User: The target is the tissue metalloprotease inhibitor from Ancylostoma.

Target sequence: MRVAIVFIACFAVAHACKCEKKPRPPLEKLLCQSQFVTHAKVTKKRIDGYFIYYDLEHKEVYKPKDRSIPIELFSWREKENCGVPDLEEGKEYLIGGKVTDYGDGDLVISVSRCDLLRNWTDVSGEEKKLLGTFKCENQS

Starting minibinder: QSPTMQALEEILKILQQYPDLDEDELEAVLEQVVEIKKQNPNMSESEESLVEYIIDLIMKRMRAIKKAQ

This is the structural model for those sequences.
């Protein structure tokens, strides 16, 4: 009985994050799906319950251009929830994800493994040109 | 309606009926949502959307409590 329960739990973990089973979208599609896009350095990392929080030093914000975004980025702690527990302090990344307004000017940014996340050193010169010029169809 | 959807709807009803839950009570509700996610790794898109909505509501309330302190 107890051995069967443990075995079932192991299988459940193996299938937790759906997007990792599919091909990753091309960069332009990820840029347009993202509500924010930033080149940032991670300066601080802390865990709080089910979430992990990163302080960012924004080097350049590509989206949005008409307002600032907060420095605090959060993610689920666990990879089973599509979390990003493994960003390193001192490293730079290309990050895109969700902006949530919790009211009264309380904006929060978040990222999942399904969102835009790249080591900055892996971003090519051609991709950097795209970051500066991309346009999305919902542009007014 | 699936048992997962029913459980999530009950959690949402609790949050709606008791808007003044404290941080410990909100953490307990969050634990229930996390457990539902663990037990149901192949949730439908509608179930995943409801989970996201519930977590955003919990986070909104926890952040409002911390802000008032």
């Amino acid at each position: 009985m107890r051995v069967a329960i443990v075995f079932i739990a192991c299988f459940a973990v193996a299938h937790a994050c759906k997007c990792e089973k599919k091909p990753r979208p091309p960069l332009e599609k990820l840029l347009c799906q993202s509500q924010f896009v930033t080149h940032a350095k991670v300066t601080k990392k802390r865990i709080d319950g089910y979430f992990i929080y990163y302080d960012l030093e924004h080097k350049e914000v590509y989206k949005p251009k008409d307002r600032s975004i907060p420095i605090e980025l959060f993610s689920w702690r666990e990879k089973e929830n599509c979390g990003v527990p493994d960003l390193e302090e001192g490293k730079e990344y290309l990050i895109g994800g969700k902006v949530t307004d919790y009211g009264d000017g309380d904006l929060v940014i978040s990222v999942s493994r399904c969102d835009l996340l790249r080591n900055w050193t892996d971003v090519s010169g051609e991709e950097k040109k795209l970051l500066g010029t991309f346009k999305c169809e919902n542009q007014s | 309606q699936s048992p997962t959807m029913q459980a999530l709807e009950e959690i949402l009803k609790i949050l709606q009926q008791y808007p003044d839950l404290d941080e410990d009570e909100l953490e307990a509700v969050l634990e229930q949502v996390v457990e539902i996610k663990k037990q149901n790794p192949n949730m439908s898109e509608s179930e995943e959307s409801l989970v996201e909505y519930i977590i955003d509501l919990i986070m909104k309330r926890m952040r409002a409590i911390k802000k008032a302190q």

Advisor: All structures and binding effects discussed here are computed predictions, not measurements.

User: With the starting design as the reference, what does K38I/P41M do?

Advisor: Computed binding goes down. Binder Lys38 on helix 2 only grazes target Glu78, and isoleucine finds no lasting partner. In the following loop, Met41 rests against target His15, which proline hardly reaches. These contacts do not explain the decline.

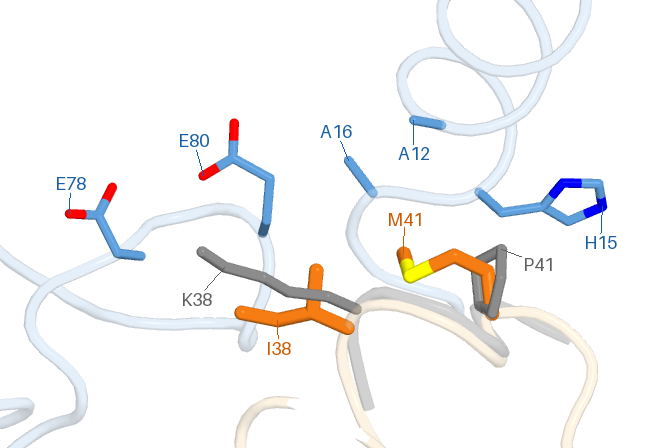
K38I/P41M near target His15 and Glu78, with old side chains gray, new ones orange and target residues blue. Only one of the repeated predictions is pictured each time, with dashes for its possible hydrogen bonds; the text goes by what most predictions agree on, which may be fewer bonds.

User: What about V34L/K38I?

Advisor: This mutant is predicted to bind worse. On helix 2, Leu34 meets target Tyr50 and Trp76 as valine does. Despite gains nearby, binder Lys37 loses target Trp76 and Asn81, and binder Met43 loses its backbone hydrogen bond to target Lys18. The larger leucine may disturb the fit, though Ile38 could contribute.

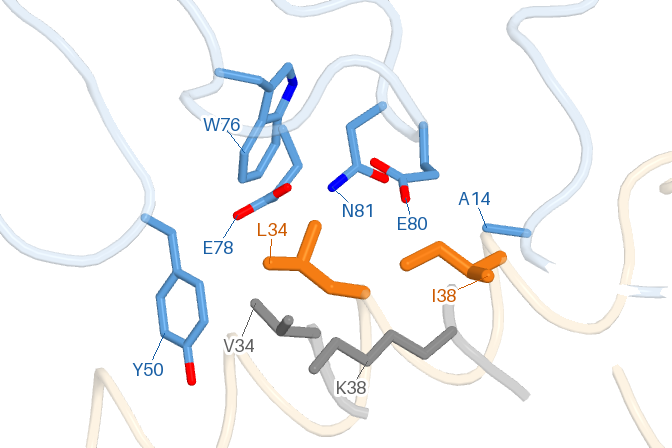
V34L/K38I with target Tyr50, Trp76 and Asn81.

User: And P41Y/K67M?

Advisor: It comes out behind in the prediction. Binder Tyr41 lies against target His15 and makes a backbone hydrogen bond to target Lys18. At the end of helix 3, Met67 gives up lysine's faint contacts with target Gly103, Asp104 and Asp106. The binder shifts, so the new loop contacts may cost fit elsewhere.

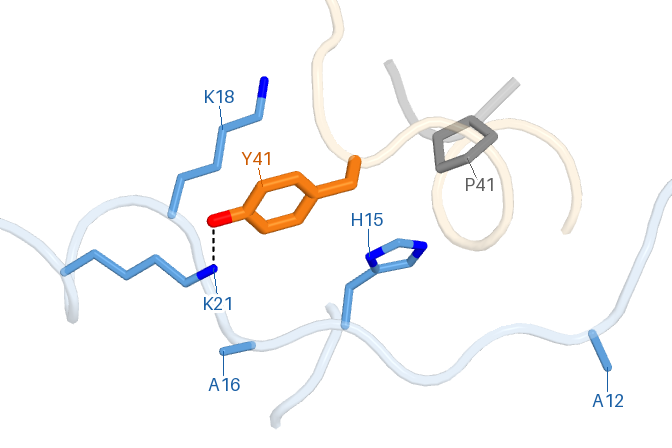
P41Y with target His15, Lys18 and Lys21.

User: How does E48Y/E52Y fare?

Advisor: Computed binding drops sharply. In the reference, these helix 3 glutamates form salt bridges with target Lys18 and Lys98, respectively, which neutral tyrosines cannot do. The mutant has no reliable placement, so its contacts are unknown.

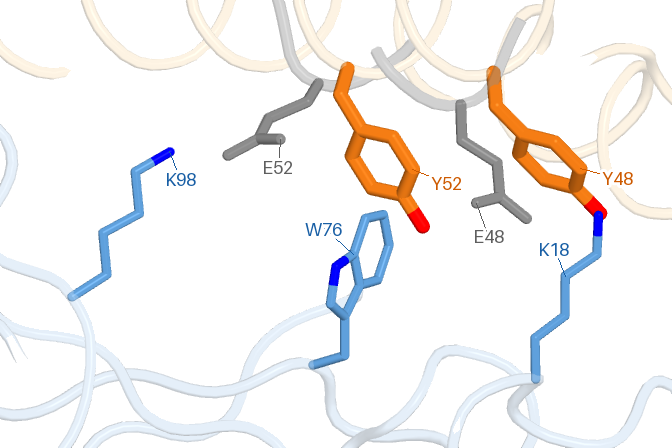
E48Y/E52Y with target Lys18, Trp76 and Lys98.

User: What happens with L30V/K60R?

Advisor: The prediction puts it behind. On helix 2, Val30 adds target Phe51 and Trp76 to leucine's contact with Tyr50, while Arg60 on helix 3 leans on target Tyr102 as lysine does. The binder shifts, and the broader packing leaves the decline unexplained.

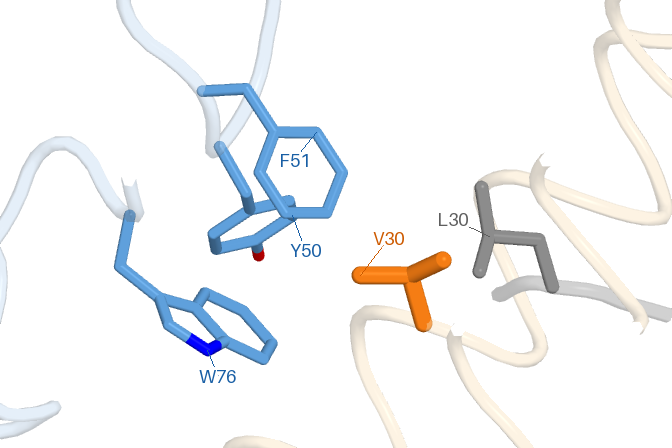
L30V with target Tyr50, Phe51 and Trp76.

User: What does K37M/E48Y give?

Advisor: Computed binding stays about level, and the reference stands. On helix 2, Met37 keeps lysine's packing against target Trp76 and Asn81, while binder Tyr48 loses the salt bridge to target Lys18. Either that bridge is dispensable or methionine compensates.

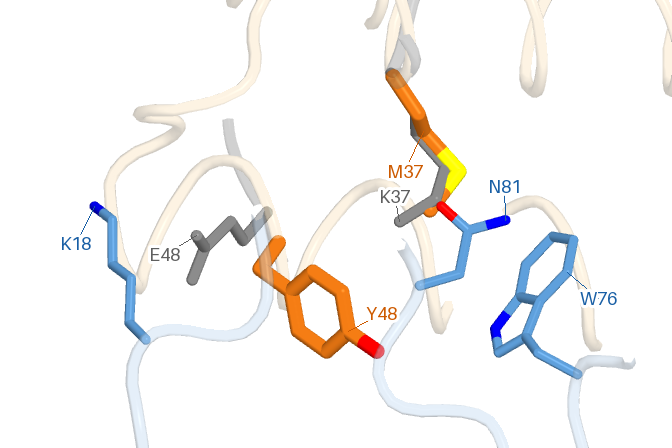
K37M/E48Y with target Lys18, Trp76 and Asn81.

User: And R63L/K67V?

Advisor: Predicted binding is worse. Arg63 on helix 3 lies against target Tyr102 and pairs with target Asp106. With leucine there, the binder docks differently: Leu63 meets target Phe51 and Phe74, and Val67 meets target Asp106. The salt bridge may help fix the orientation.

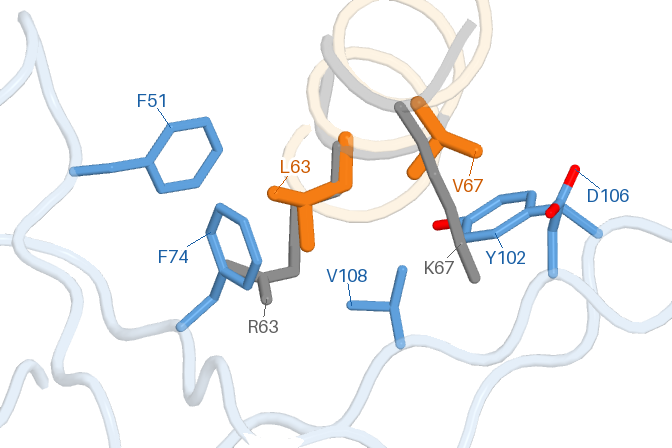
R63L/K67V with target Phe51, Phe74 and Asp106, the old binder laid onto the new pose.

User: What about L30E/E31F/R63E/K67W?

Advisor: It comes out far behind in the prediction, with no dependable docking position. The substitutions alter binder Leu30 and Glu31, both against target Tyr50, and reverse the charge facing target Asp106. Repulsion from binder Glu63 is plausible, but no substitution is isolated.

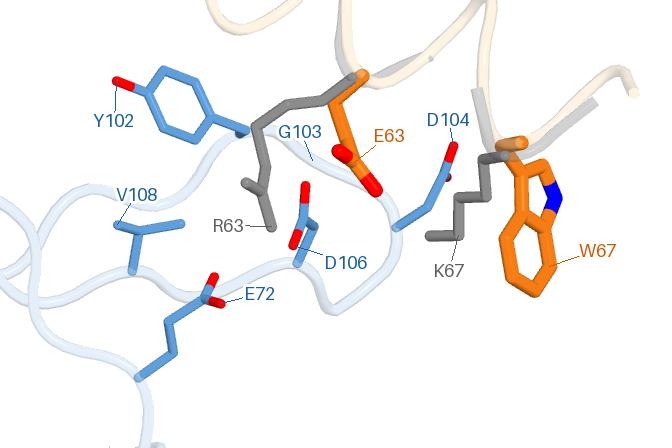
R63E/K67W with target Tyr102 and Asp106, the mutant laid onto the earlier pose.

User: How does R63Q/K67V do?

Advisor: Computed binding falls steeply, and placement is again uncertain. Glutamine cannot form arginine's salt bridge with target Asp106. This mutant differs from R63L/K67V only at position 63, so leucine's greasy packing probably offers a fallback that glutamine lacks.

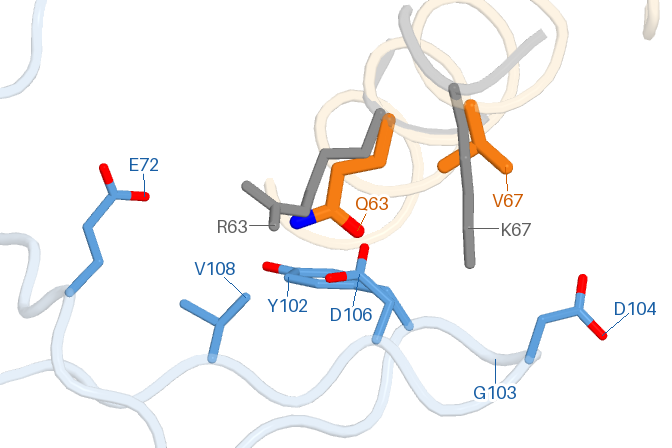
R63Q/K67V with target Tyr102 and Asp106, the mutant laid onto the earlier pose.

User: And P41Y/E52D/K60V/R63L?

Advisor: It is predicted to bind worse. The binder shifts, with Val60 reaching target Thr100 as well as Tyr102, and Leu63 meeting target Phe51 and Phe74. Binder Tyr41 only brushes target Lys21. The salt bridges to target Lys98 and Asp106 vanish, as does binder Val34's packing, and these losses seem to outweigh the gains.

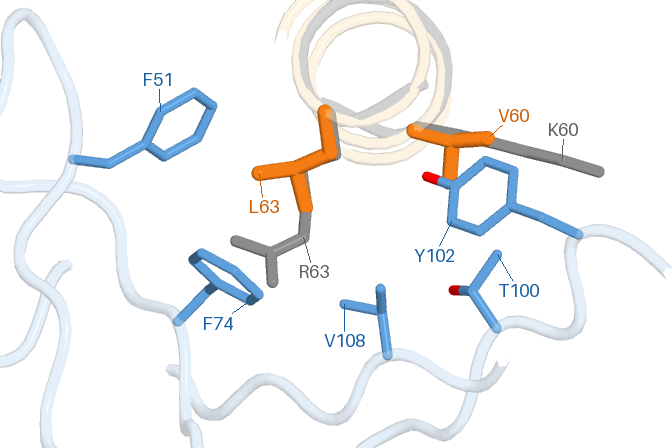
K60V/R63L with target Phe51, Phe74, Thr100 and Tyr102, the old binder laid onto the new pose.

User: What does E31L/K66L do?

Advisor: Computed binding goes down. On helix 2, Leu31 touches target Tyr50 as glutamate does, while on helix 3, Leu66 loses lysine's slight contact with target Asp48. The contacts change little, though both sites may prefer polar side chains.

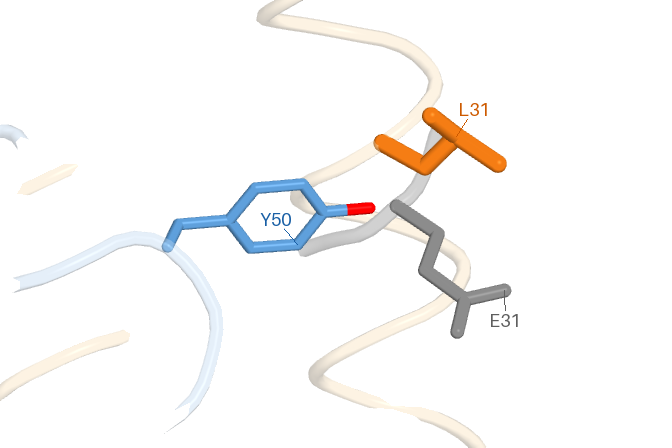
E31L beside target Tyr50.

User: What about E31D/M59H?

Advisor: This mutant comes out ahead in the prediction and becomes the reference. The shorter Asp31 adds a hydrogen bond to its packing on target Tyr50. On helix 3, Met59 merely rests against target Phe51 and Tyr102, whereas histidine nestles against Phe51, Tyr53 and Phe74 and hydrogen-bonds to Tyr53 and Tyr102. Binder Leu30 and Ile55 also reach target Phe51. A polar ring plausibly suits these aromatics and their hydroxyls, though either substitution could drive the gain.

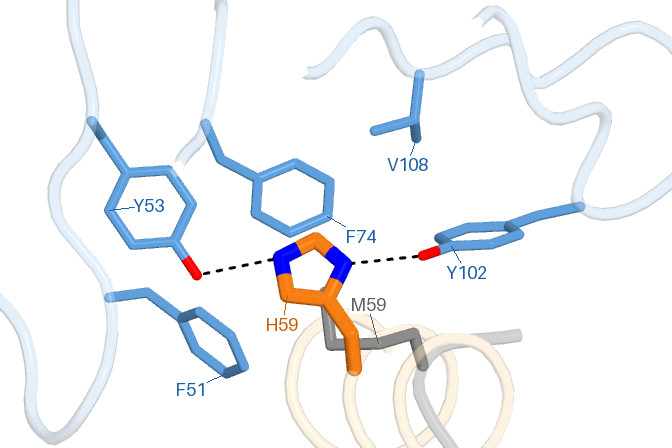
M59H among target Phe51, Tyr53, Phe74 and Tyr102.

User: And K37M/M43L/E48D/I54L?

Advisor: Computed binding goes up, making this the new reference. Binder Lys37 by now touches only target Asn81, and methionine restores packing on Trp76, whose ring should suit an uncharged chain. Binder Leu43 and Asp48 preserve the backbone hydrogen bond and salt bridge to target Lys18, and Leu54 stays off the interface. Met37 is a plausible contributor, but is not tested alone.

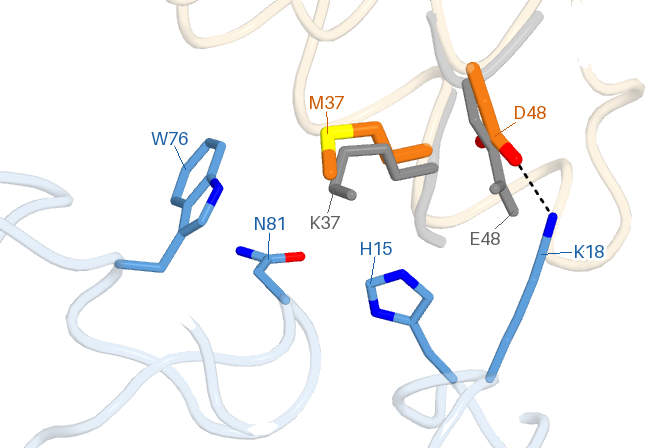
K37M/E48D with target Lys18, Trp76 and Asn81.

User: How does D31Y/K66N fare?

Advisor: It is predicted to bind much worse. Bulky Tyr31 loses the hydrogen bond to target Tyr50 and scarcely touches it. Binder Asn66 drops the salt bridge that Lys66 now makes with target Asp48, and binder Glu23 comes close to that same acid, probably adding repulsion. Binder Ile55 also leaves target Phe51.

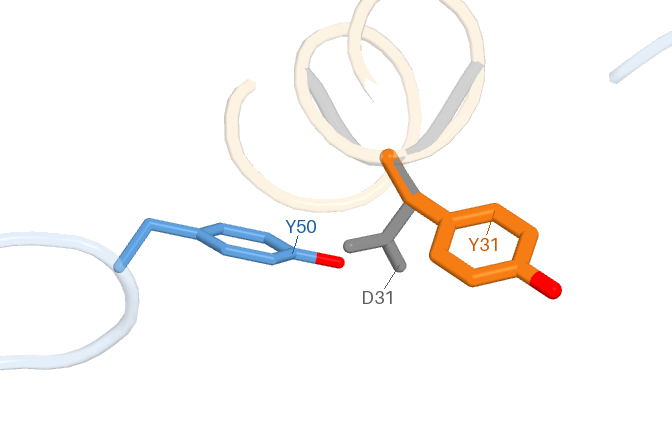
D31Y beside target Tyr50, the old binder laid onto the new pose.

User: What happens with D31N/N42K/L43Q/E52Q?

Advisor: The prediction puts it far behind. Binder Asn31 keeps both the hydrogen bond and the packing with target Tyr50. However, loop residues Lys42 and Gln43 lose touch with target Lys18, and binder Gln52 gives up the salt bridge to target Lys98. Those losses are the likelier cause.

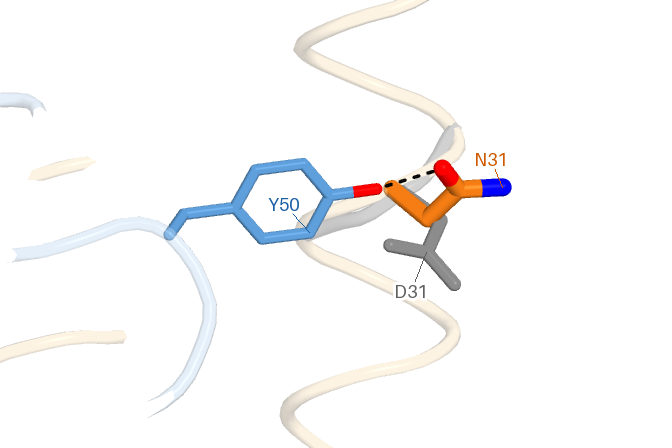
D31N beside target Tyr50.

User: And M37F/D56L?

Advisor: Computed binding goes down a long way. Binder Phe37 retains target Asn81 but loses Trp76, perhaps because a rigid ring cannot follow methionine's path. On helix 3, Leu56 trades aspartate's salt bridge with target Lys98 for glancing contacts with Phe74, Thr100 and Tyr102. Either change could be responsible.

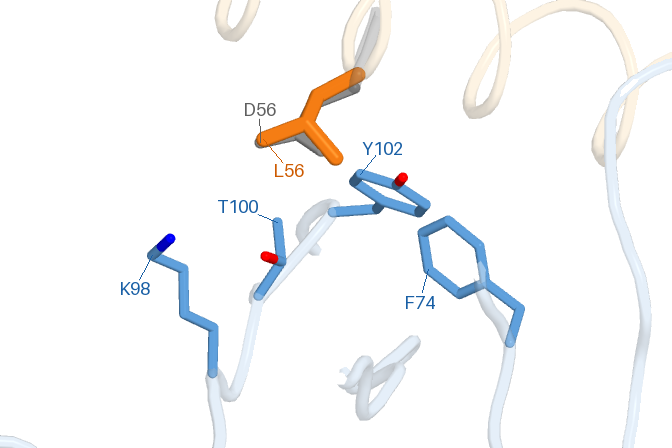
D56L with target Phe74, Lys98, Thr100 and Tyr102.

User: What does K38M/E52H give?

Advisor: Predicted binding is far worse. Binder Lys38 rests on target His15 in this reference, while methionine only skims His15 and Asn81. Binder His52 loses the salt bridge to target Lys98, again suggesting that glutamate matters there.

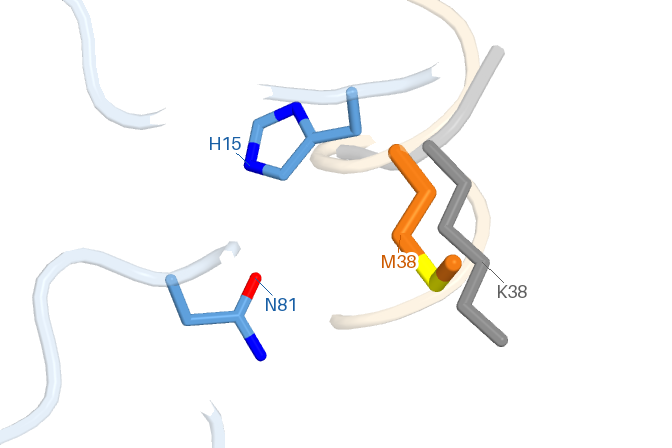
K38M with target His15 and Asn81.

User: What about I55V/D56L?

Advisor: It is predicted to bind better and takes over as the reference. On helix 3, the smaller Val55 keeps isoleucine's packing against target Phe51 and Trp76. Binder Leu56 again forfeits the salt bridge to target Lys98, but now makes a backbone hydrogen bond to target Tyr102. Valine may let the helix settle closer. The contrast with M37F/D56L suggests that Leu56's effect depends on its companions.

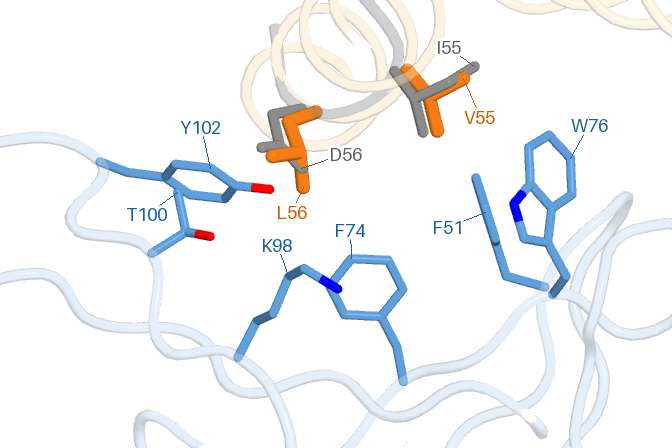
I55V/D56L with target Phe51, Trp76, Lys98 and Tyr102.

User: And E27I/D31M?

Advisor: Computed binding goes down, so the reference stays. On helix 2, Ile27 loses glutamate's contact with target Tyr50, and Met31 touches that ring without a hydrogen bond. The binder shifts and gains contacts with target His15, Phe74 and Lys98, which apparently do not compensate.

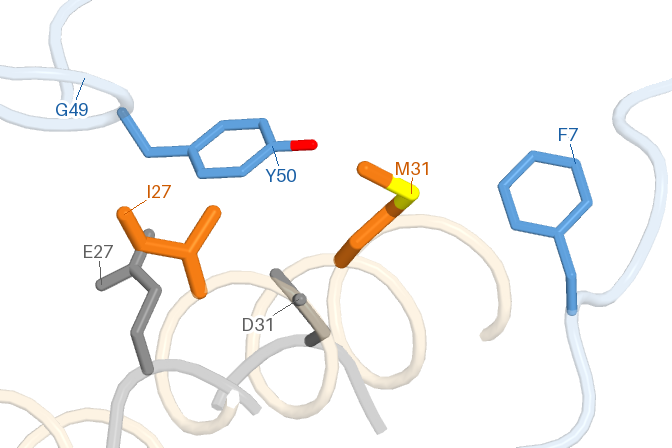
E27I/D31M with target Gly49 and Tyr50.

User: Which design is best overall?

Advisor: The one carrying E31D/K37M/M43L/E48D/I54L/I55V/D56L/M59H. It is predicted to bind far better than the start, with a confidently modelled interface.

Final sequence: QSPTMQALEEILKILQQYPDLDEDELEAVLDQVVEIMKQNPNLSESEDSLVEYLVLLIHKRMRAIKKAQ

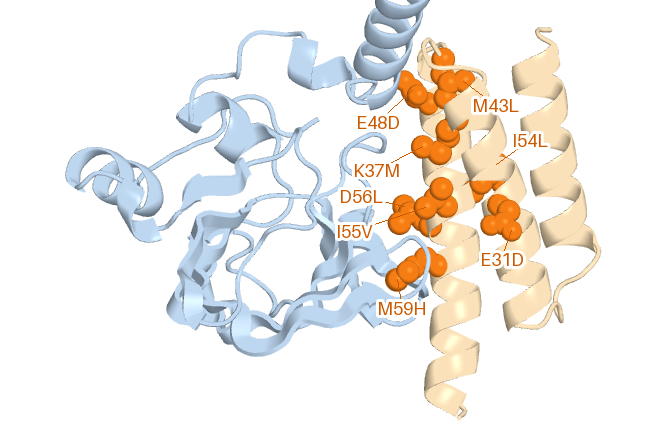
The whole final complex, with the target pale blue, the binder pale orange and side chains that differ from the start as orange spheres.

User: What does this target want from a binder?

Advisor: The predictions favor a close fit to its aromatic patch, supported by polar contacts, although every substitution is judged in combination with others. On binder helix 2, Glu27, Leu30 and Val34 gather around target Tyr50, and a short hydrogen-bonding side chain, Asp31, suits its edge. Flexible, uncharged Met37 covers target Trp76 and Asn81. On helix 3, compact Val55 meets target Phe51 and Trp76, while His59 combines ring packing with hydrogen bonds to target Tyr53 and Tyr102. Binder Leu56 and Lys60 also hold target Tyr102.

Around the patch, the predictions favor complementary charge: binder Arg63 with target Asp106, binder Lys66 with target Asp48, and binder Asp48 with target Lys18, which the backbone of binder Leu43 also holds. Binder Glu52 is worth keeping, since every mutant replacing it is predicted to bind worse, although its salt bridge is not a steady feature of the final model.

The predictions disfavor mutants that replace Arg63, put large hydrophobic or aromatic residues at binder positions 31 or 41, enlarge Val34, place phenylalanine at 37 or make Lys38 hydrophobic. Added packing that comes with a displaced binder is consistently predicted to be a poor trade.